# Designing a minibinder for an actinomycete N-acetyltransferase

The target is an N-acetyltransferase from Actinomycetes, or possibly one domain of it.

Target sequence: MEPSSRASGVRLLHDDDRDRYVALDGDEVVGVLYYGDEPSEEPTVRDLRSTVVAPERNGEGIGSTLVRFALDDVRRRGLMARPTCWFVRGWIQRHRVYADLLAEPSRERTQADPDDERNETL

Its site combines helices, strands and loops, offering aromatic surfaces, basic side chains and exposed backbone. The binder is a helical miniprotein of 82 residues.

Starting binder sequence: NEEEELEELDKLFKKAIKFLKKLKKKKLSKDKVQKIMLKYFRKKLPKDLFSETEMKFAMKYMSSSSSFINFMIGIFKELLEN

Predicted starting complex, target first:
């Protein structure tokens, strides 16, 4: 197991093969942040989709630690983030130093659906 | 400014916790809890804050409405504290 940052008594690692950040207590997975990358955007956007923490460990800061770890990694790699996960959105609202990493909402992409009216009066 | 927005957000989270504690005491079915909770969140929280899909998924795996409500309280407490 590669060493990782430690907060709240857990180890953190980036499981790149499975598009997730993982919190471990010993050998036990106690939290996961799942993502998906959107490489068609420049810079690439990492869509932070779901944060799951073992229910019995709720309130120990594991979810917050995962979000911080992921956003630090996003910044280190020169990516942007999309906070699809509501926990990530709530967390960033209280930690505005990470707000510069946020990709614009994909309003234009939503309007580019085949059935949407176009914003093409542009 | 950001400090005022943070304080308002914290107030909303604290109110949500109080609401959830009161809801827990009513000992309602999971379906009823889900309906009431979603109505509250849509009306009282920032509109893009919560994920109905994640909440419904978590509810599916909780054995009772009390367990689900405790889960949600834990999330709001974590956001306030971390």
């Amino acid at each position: 197991m590669e060493p990782s940052s430690r907060a709240s008594g857990v180890r953190l690692l980036h499981d790149d093969d499975r598009d997730r950040y993982v919190a471990l207590d010993g050998d036990e997975v106690v939290g996961v942040l799942y993502y998906g990358d959107e490489p068609s955007e420049e810079p690439t956007v990492r869509d932070l989709r779901s944060t799951v923490v073992a229910p019995e460990r709720n309130g120990e800061g594991i979810g917050s630690t995962l979000v911080r770890f992921a956003l630090d990694d996003v910044r280190r790699r020169g990516l942007m983030a999309r906070p699809t996960c509501w926990f990530v959105r709530g967390w960033i609202q209280r930690h505005r130093v990470y707000a510069d990493l946020l990709a614009e909402p994909s309003r234009e992409r939503t309007q580019a659906d085949p059935d949407d009216e176009r914003n093409e009066t542009l | 400014n950001e400090e005022e927005e943070l304080e308002e957000l914290d107030k909303l989270f604290k109110k949500a916790i109080k609401f959830l504690k009161k809801l827990k005491k009513k000992k309602l079915s999971k379906d009823k809890v889900q309906k009431i909770m979603l109505k509250y969140f849509r009306k009282k929280l920032p509109k893009d804050l919560f994920s109905e899909t994640e909440m419904k998924f978590a509810m599916k795996y909780m054995s009772s409405s009390s367990s689900f409500i405790n889960f949600m309280i834990g999330i709001f407490k974590e956001l306030l504290e971390n």

All structures and effects described here are model-based predictions, and none has been tested experimentally. Each design is built from the baseline, the best binder so far, and compared with it. Substitutions are always in the binder, and the residues they contact are the target's.

## The loops flanking helix 3

Is this binder improved by Leu49→Gly with Met62→Phe? Leu49 rests against target Arg89 and hydrogen-bonds to it through the backbone, while Met62 has no steady partner.

It appears so: predicted binding improves greatly, and both substitutions enter the baseline. Gly49 keeps the backbone bond, and Phe62 meets target Val52 and Pro55. The binder shifts, bringing its Phe57 against target Tyr34 and Ser50 while shedding some helix 1 contacts. The new hydrophobic patch may help, but neither substitution can be credited alone.

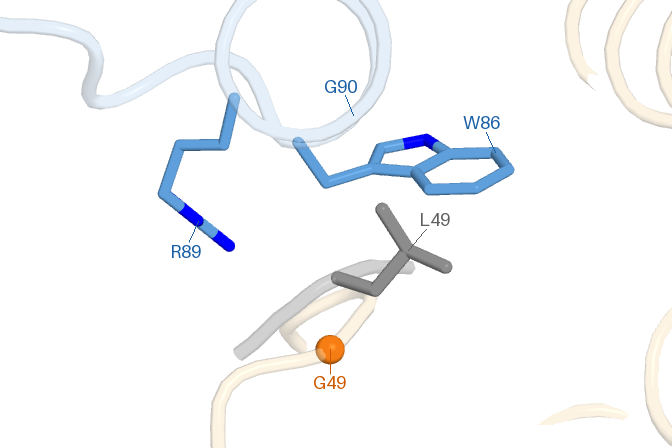
Leu49→Gly near target Trp86, Arg89 and Gly90, with the old side chain gray, the new orange and target residues blue. The close-ups each come from a single predicted structure, whose polar contacts are dashed; the text goes by what most predictions agree on, which may be fewer bonds.

## Contacts along the binder's helices

What do Asp10→Tyr and Phe57→Tyr together do to binding? Asp10, in helix 1, forms a salt bridge with target Arg94; Phe57, in helix 3, lies against Tyr34 and Ser50.

They severely impair predicted binding, and the binder can no longer be placed reliably. Losing the charge or crowding in a hydroxyl could each be responsible.

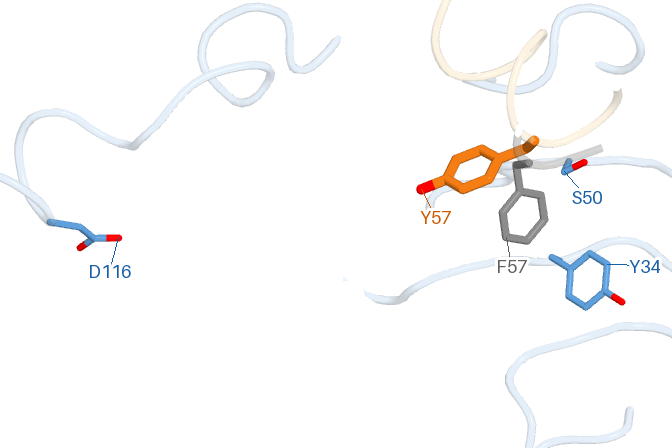
Phe57→Tyr with target Tyr34, Ser50 and Asp116.

Would Glu78→Phe with Leu79→Ile, both in helix 4, make binding worse or better? Glu78 hydrogen-bonds to the backbone of target Gly63 and Ser64 and to the serine's side chain. Leu79 nestles among target Trp86, Phe87, Gly90 and Trp91.

Far worse, by prediction, with no dependable bound arrangement. Phenylalanine cannot make those hydrogen bonds and isoleucine branches differently, so either may contribute.

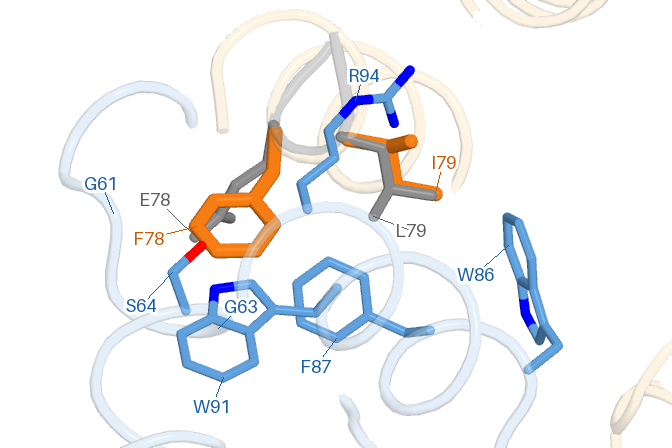
Glu78→Phe and Leu79→Ile, overlaid on the baseline pose, with target Gly63, Ser64, Phe87 and Trp91.

Would one expect the Phe71→Asn design to bind less well than the baseline? Phe71, in helix 4, covers the target strand at Thr51, Val52 and Val53.

Yes, much weaker binding is expected. Asn71 hydrogen-bonds to the Val53 backbone, and binder Ile75 and Leu79 lose touch with target Trp86. The polar bond apparently cannot replace the ring's broad nonpolar cover.

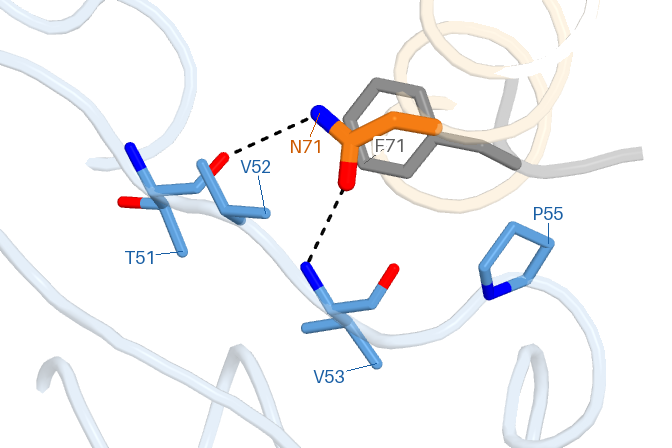
Phe71→Asn with target Thr51, Val52, Val53 and Pro55.

Is the binder improved by Glu2→Phe with Asp10→Asn? These helix 1 acids form salt bridges with target Arg96 and Arg94, respectively.

It appears not; predicted binding worsens sharply. Phe2 still leans on Arg96 and Asn10 hydrogen-bonds to Arg94, but both salt bridges are gone. Lost charge pairing is a likely cause, though each position's share is unknown.

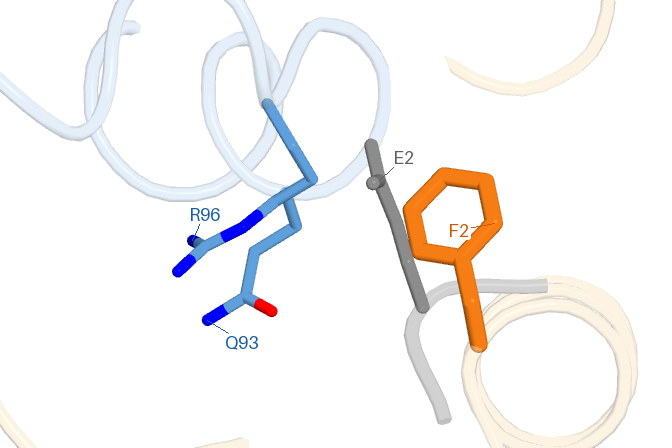
Glu2→Phe near target Gln93 and Arg96, with the old binder overlaid on the new pose.

## The target backbone at Gly63 and Ser64

What does Glu78→Lys do to binding? Glu78 sits against target Gly61 and Phe87 while hydrogen-bonding to Gly63 and Ser64.

It greatly impairs modelled binding, and no trustworthy placement emerges. Gly63 and Ser64 lie near the start of a target helix, where free backbone NH groups tend to welcome a negative charge. Lysine, positive and unable to accept those bonds, is probably a poor match.

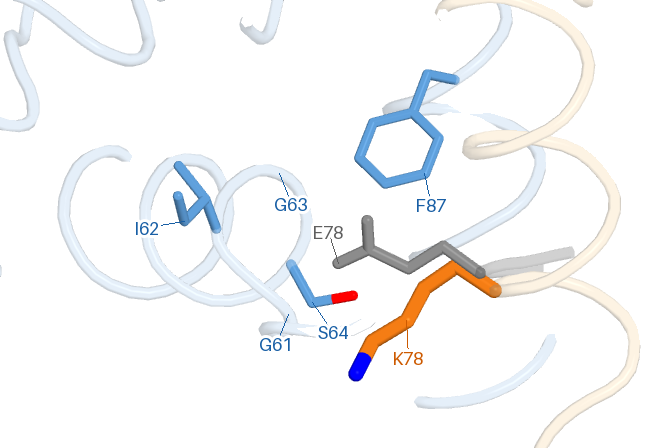
Glu78→Lys, overlaid on the baseline pose, with target Gly61, Gly63, Ser64 and Phe87.

Would Glu78→Asp, which shortens the acid bonded to target Gly63 and Ser64, make binding worse or better?

Far better, the prediction says, and Asp78 joins the baseline. It keeps the hydrogen bonds and still touches Gly61, Ser64 and Phe87. The contacts change too little to explain the gain, although a shorter side chain may give up less freedom on binding.

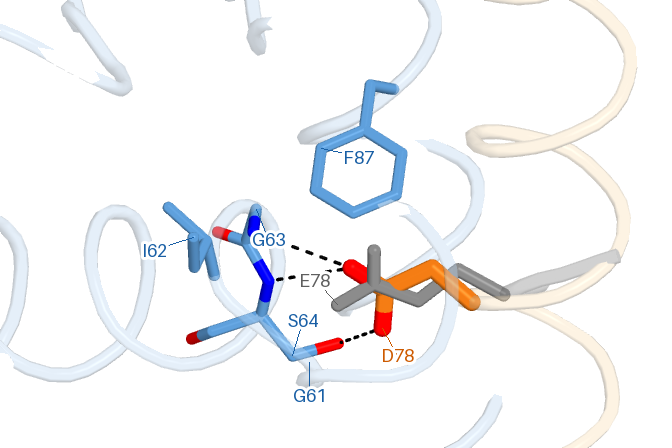
Glu78→Asp with target Gly61, Gly63, Ser64 and Phe87.

## The target helix from Trp86 to Arg94

Is the Leu6→Ala design expected to bind less well than the baseline? Leu6, in helix 1, lies against target Gln93 and Arg94.

Yes, weaker binding is predicted. Alanine only grazes Arg94, which suggests that leucine's reach is useful for covering the nonpolar stems of those side chains.

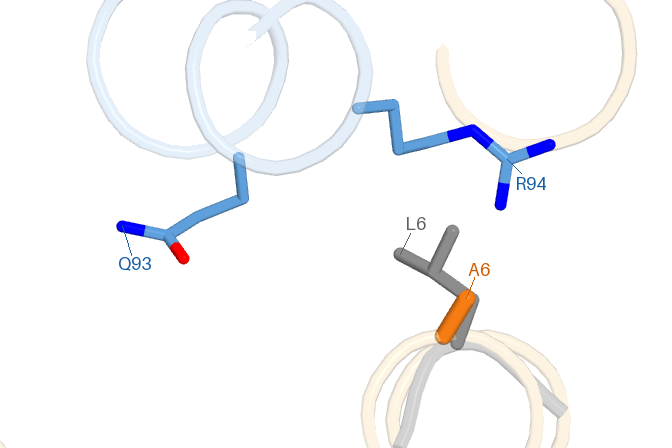
Leu6→Ala with target Gln93 and Arg94.

Is the binder improved by Leu9→Glu? One helical turn along, Leu9 makes only glancing contact with target Gln93.

It appears so: predicted binding improves, and Glu9 is kept. It forms a salt bridge with Arg94, while binder Phe13 gains contact with target Trp86. A polar partner seems to suit this arginine better than a little-used leucine.

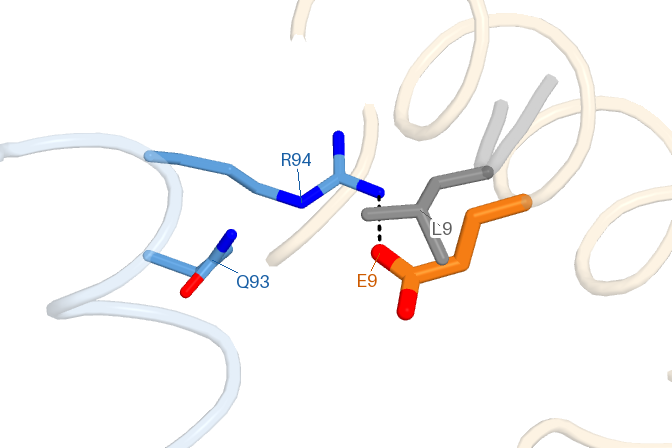
Leu9→Glu with target Gln93 and Arg94.

What does Leu79→His do to binding? Leu79 occupies the patch formed by target Trp86, Phe87, Gly90 and Trp91.

It badly impairs computed binding, leaving the binder's position uncertain. A flat, polar imidazole probably fits this largely aromatic hollow less well than leucine.

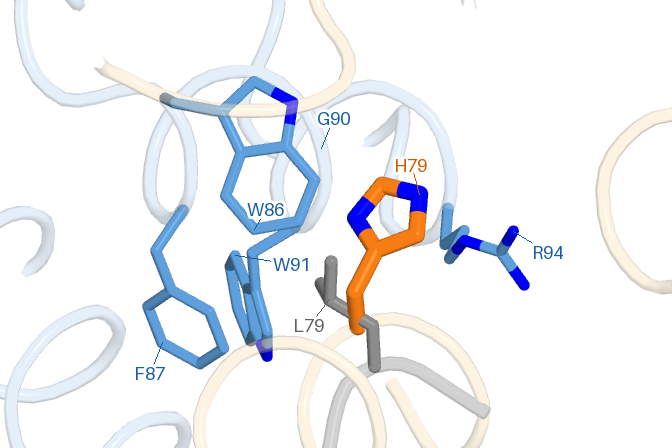
Leu79→His, overlaid on the baseline pose, with target Trp86, Phe87, Gly90 and Trp91.

Would Phe13→Leu make binding worse or better? Phe13 reaches from helix 1 to target Trp86.

Neither: predicted binding is about the same, and the baseline keeps phenylalanine. Leu13 merely brushes Arg94, while binder Leu6 and Leu79 pick up contacts with target Gln93 and Arg94, respectively. The ring's contact seems dispensable, or else is compensated.

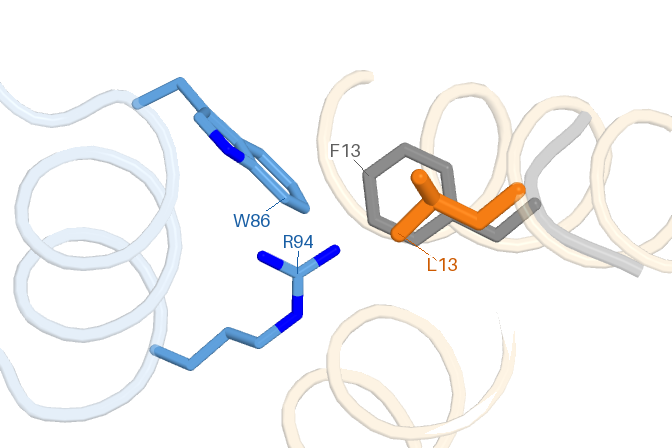
Phe13→Leu with target Trp86 and Arg94.

Is weaker binding expected from Glu54→Trp? Glu54, in helix 3, touches target Cys85 and Trp86 and hydrogen-bonds to the Trp86 backbone.

Yes, far weaker binding is predicted. Trp54 instead meets target Ser50 and bonds to the Thr51 backbone, and binder Gly49, Tyr61 and Asn70 each lose a contact. The bulky ring likely both forfeits the original bond and unsettles the surrounding interface.

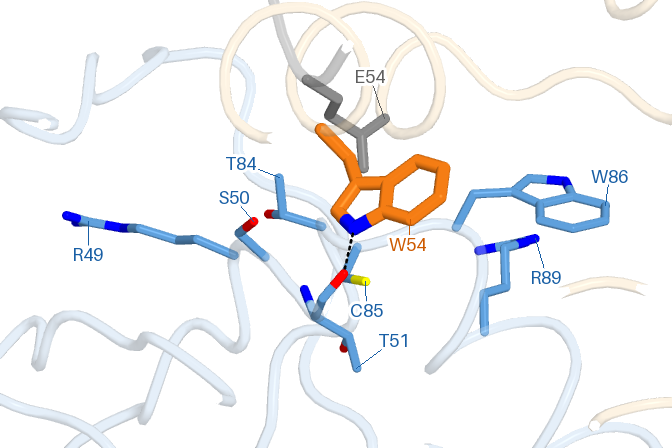
Glu54→Trp with target Ser50, Thr51, Cys85 and Trp86.

Is the binder improved by Asp48→Leu? This loop residue uses its backbone to hydrogen-bond to target Arg89.

It appears so: modelled binding strengthens, and Leu48 enters the baseline. The backbone bond survives, and leucine settles against target Trp86 as binder Phe13 and Leu79 leave it. The gain plausibly comes from adding nonpolar contact where the acid's side chain had no evident role.

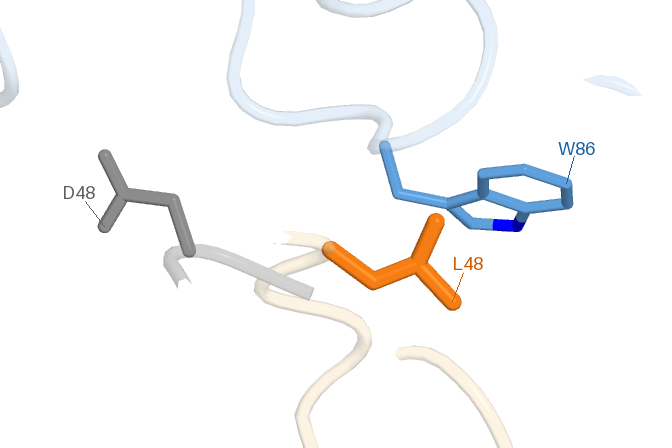
Asp48→Leu beside target Trp86, with the old binder overlaid on the new pose.

## The target loops at Asn58 and Cys85

What does Gly74→Glu do to binding? Gly74, in helix 4, scarcely reaches target Asn58.

It impairs predicted binding. Glu74 contacts Asn58 and bonds to the Gly59 backbone, but binder Asn70 loses its backbone bond to Asn58. That loss, or the cost of confining a charge, may outweigh the additions.

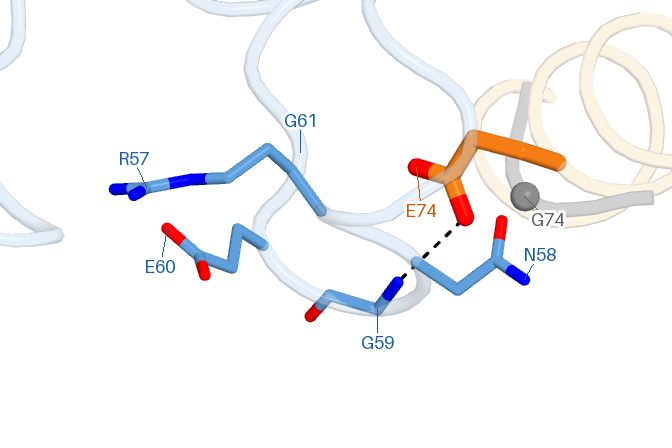
Gly74→Glu with the target stretch from Arg57 to Gly61.

Would Glu54→Val make binding worse or better? Glu54 still lies against target Cys85 and Trp86, bonded to the latter's backbone.

Worse, by prediction. Valine only skims target Arg49, Thr84, Cys85 and Trp86. Since both a small and a large replacement lose the Trp86 backbone bond and fare worse, that bond probably matters.

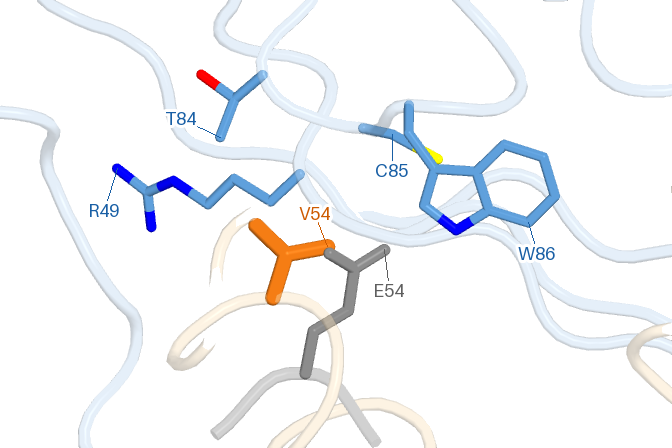
Glu54→Val with target Arg49, Thr84, Cys85 and Trp86.

## Helix 1 opposite target Gln93 and Arg94

Is the Glu9→Ile design expected to bind less well than the baseline, in which Glu9 forms a salt bridge with target Arg94?

Yes, much weaker binding is predicted. Ile9 rests on Gln93 and Arg94 without a polar bond. Farther off, binder Glu54 trades its bond to target Trp86 for a salt bridge with Arg89. Nonpolar contact seems a poor substitute here, and the rearrangement may add to the cost.

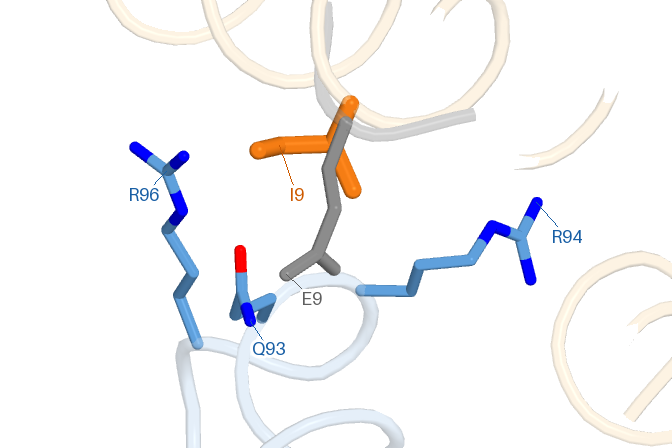
Glu9→Ile near target Gln93, Arg94 and Arg96, with the old binder overlaid on the new pose.

Is the binder improved by Glu9→Gln, which turns the acid paired with target Arg94 into an amide?

It appears not; predicted binding hardly changes, and Glu9 stays. Gln9 hydrogen-bonds to Gln93 and Arg94. Alongside the leucine and isoleucine results, this suggests that hydrogen bonding matters more here than charge itself.

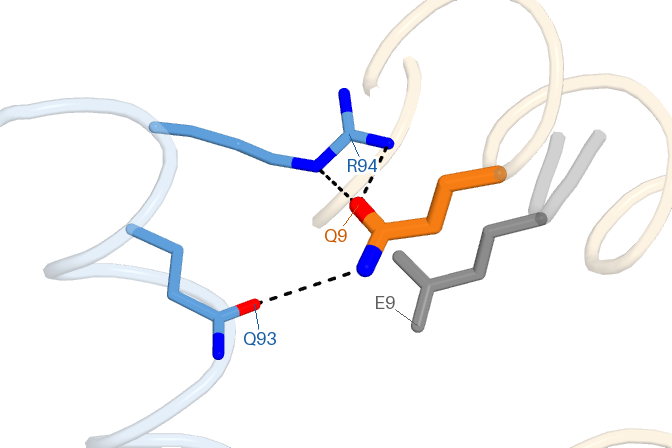
Glu9→Gln with target Gln93 and Arg94.

## Helices 3 and 4 beside the target strands

What does Phe71→Leu do to binding? The Phe71 ring spans target Thr51, Val52 and Val53.

It strongly impairs computed binding. Leu71 leaves the strand and only brushes Asn58, the binder shifts, and its Phe57 comes away from target Tyr34 and Ser50. With asparagine also disfavored, the position seems to need the ring's size and shape as well as its hydrophobicity.

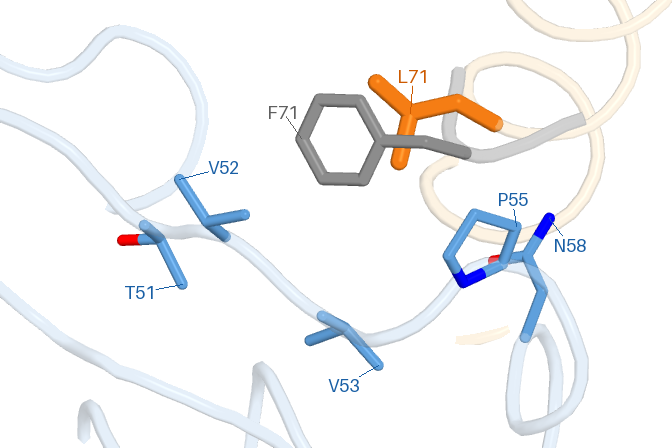
Phe71→Leu with target Thr51, Val52, Val53 and Asn58.

Would Phe57→Trp with Asp78→Leu make binding worse or better? Phe57 contacts target Tyr34 and Ser50, and Asp78 hydrogen-bonds to Gly63 and Ser64.

Far worse, the prediction says. The binder docks differently, with Trp57 against target Thr110 and Leu78 against Val53 and Phe87. Losing the acid fits the earlier results at position 78, but the larger ring at 57 could also contribute.

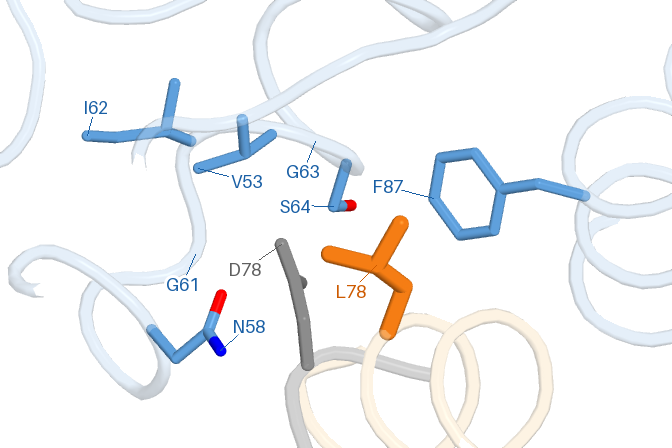
Asp78→Leu with target Val53, Gly63, Ser64 and Phe87.

## The whole interface

The best design carries Leu9→Glu, Asp48→Leu, Leu49→Gly, Met62→Phe and Glu78→Asp. It is predicted to bind far better than the starting binder, with a confidently modelled interface.

Final binder sequence: NEEEELEEEDKLFKKAIKFLKKLKKKKLSKDKVQKIMLKYFRKKLPKLGFSETEMKFAMKYFSSSSSFINFMIGIFKDLLEN

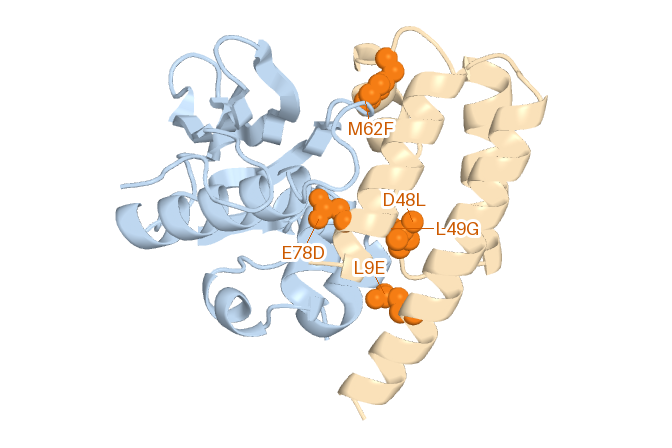
The final complex, with the target pale blue, the binder pale orange and side chains that differ from the start as orange spheres.

The predictions favor a binder with well-placed polar anchors. These are an acid at position 78, preferably aspartate, for target Gly63 and Ser64; glutamate at 54 for the Trp86 backbone; and glutamate or glutamine at 9 for Arg94. Around them, the favored binder has phenylalanine at 71 over the target strand, leucine at 79 against Phe87 and Trp91, leucine at 48 on Trp86 and leucine at 6 beside Arg94. Binder Gly49 and Phe62 are favored as a pair. Its Asp10 and Phe57 look worth keeping, although neither is changed in isolation.

The predictions disfavor a positive charge at 78, histidine at 79, smaller side chains at 6 or 71, aliphatic ones at 9, valine or tryptophan at 54, and glutamate in place of Gly74. A new contact is a poor bargain on this target when it displaces an established backbone hydrogen bond or a well-fitted ring.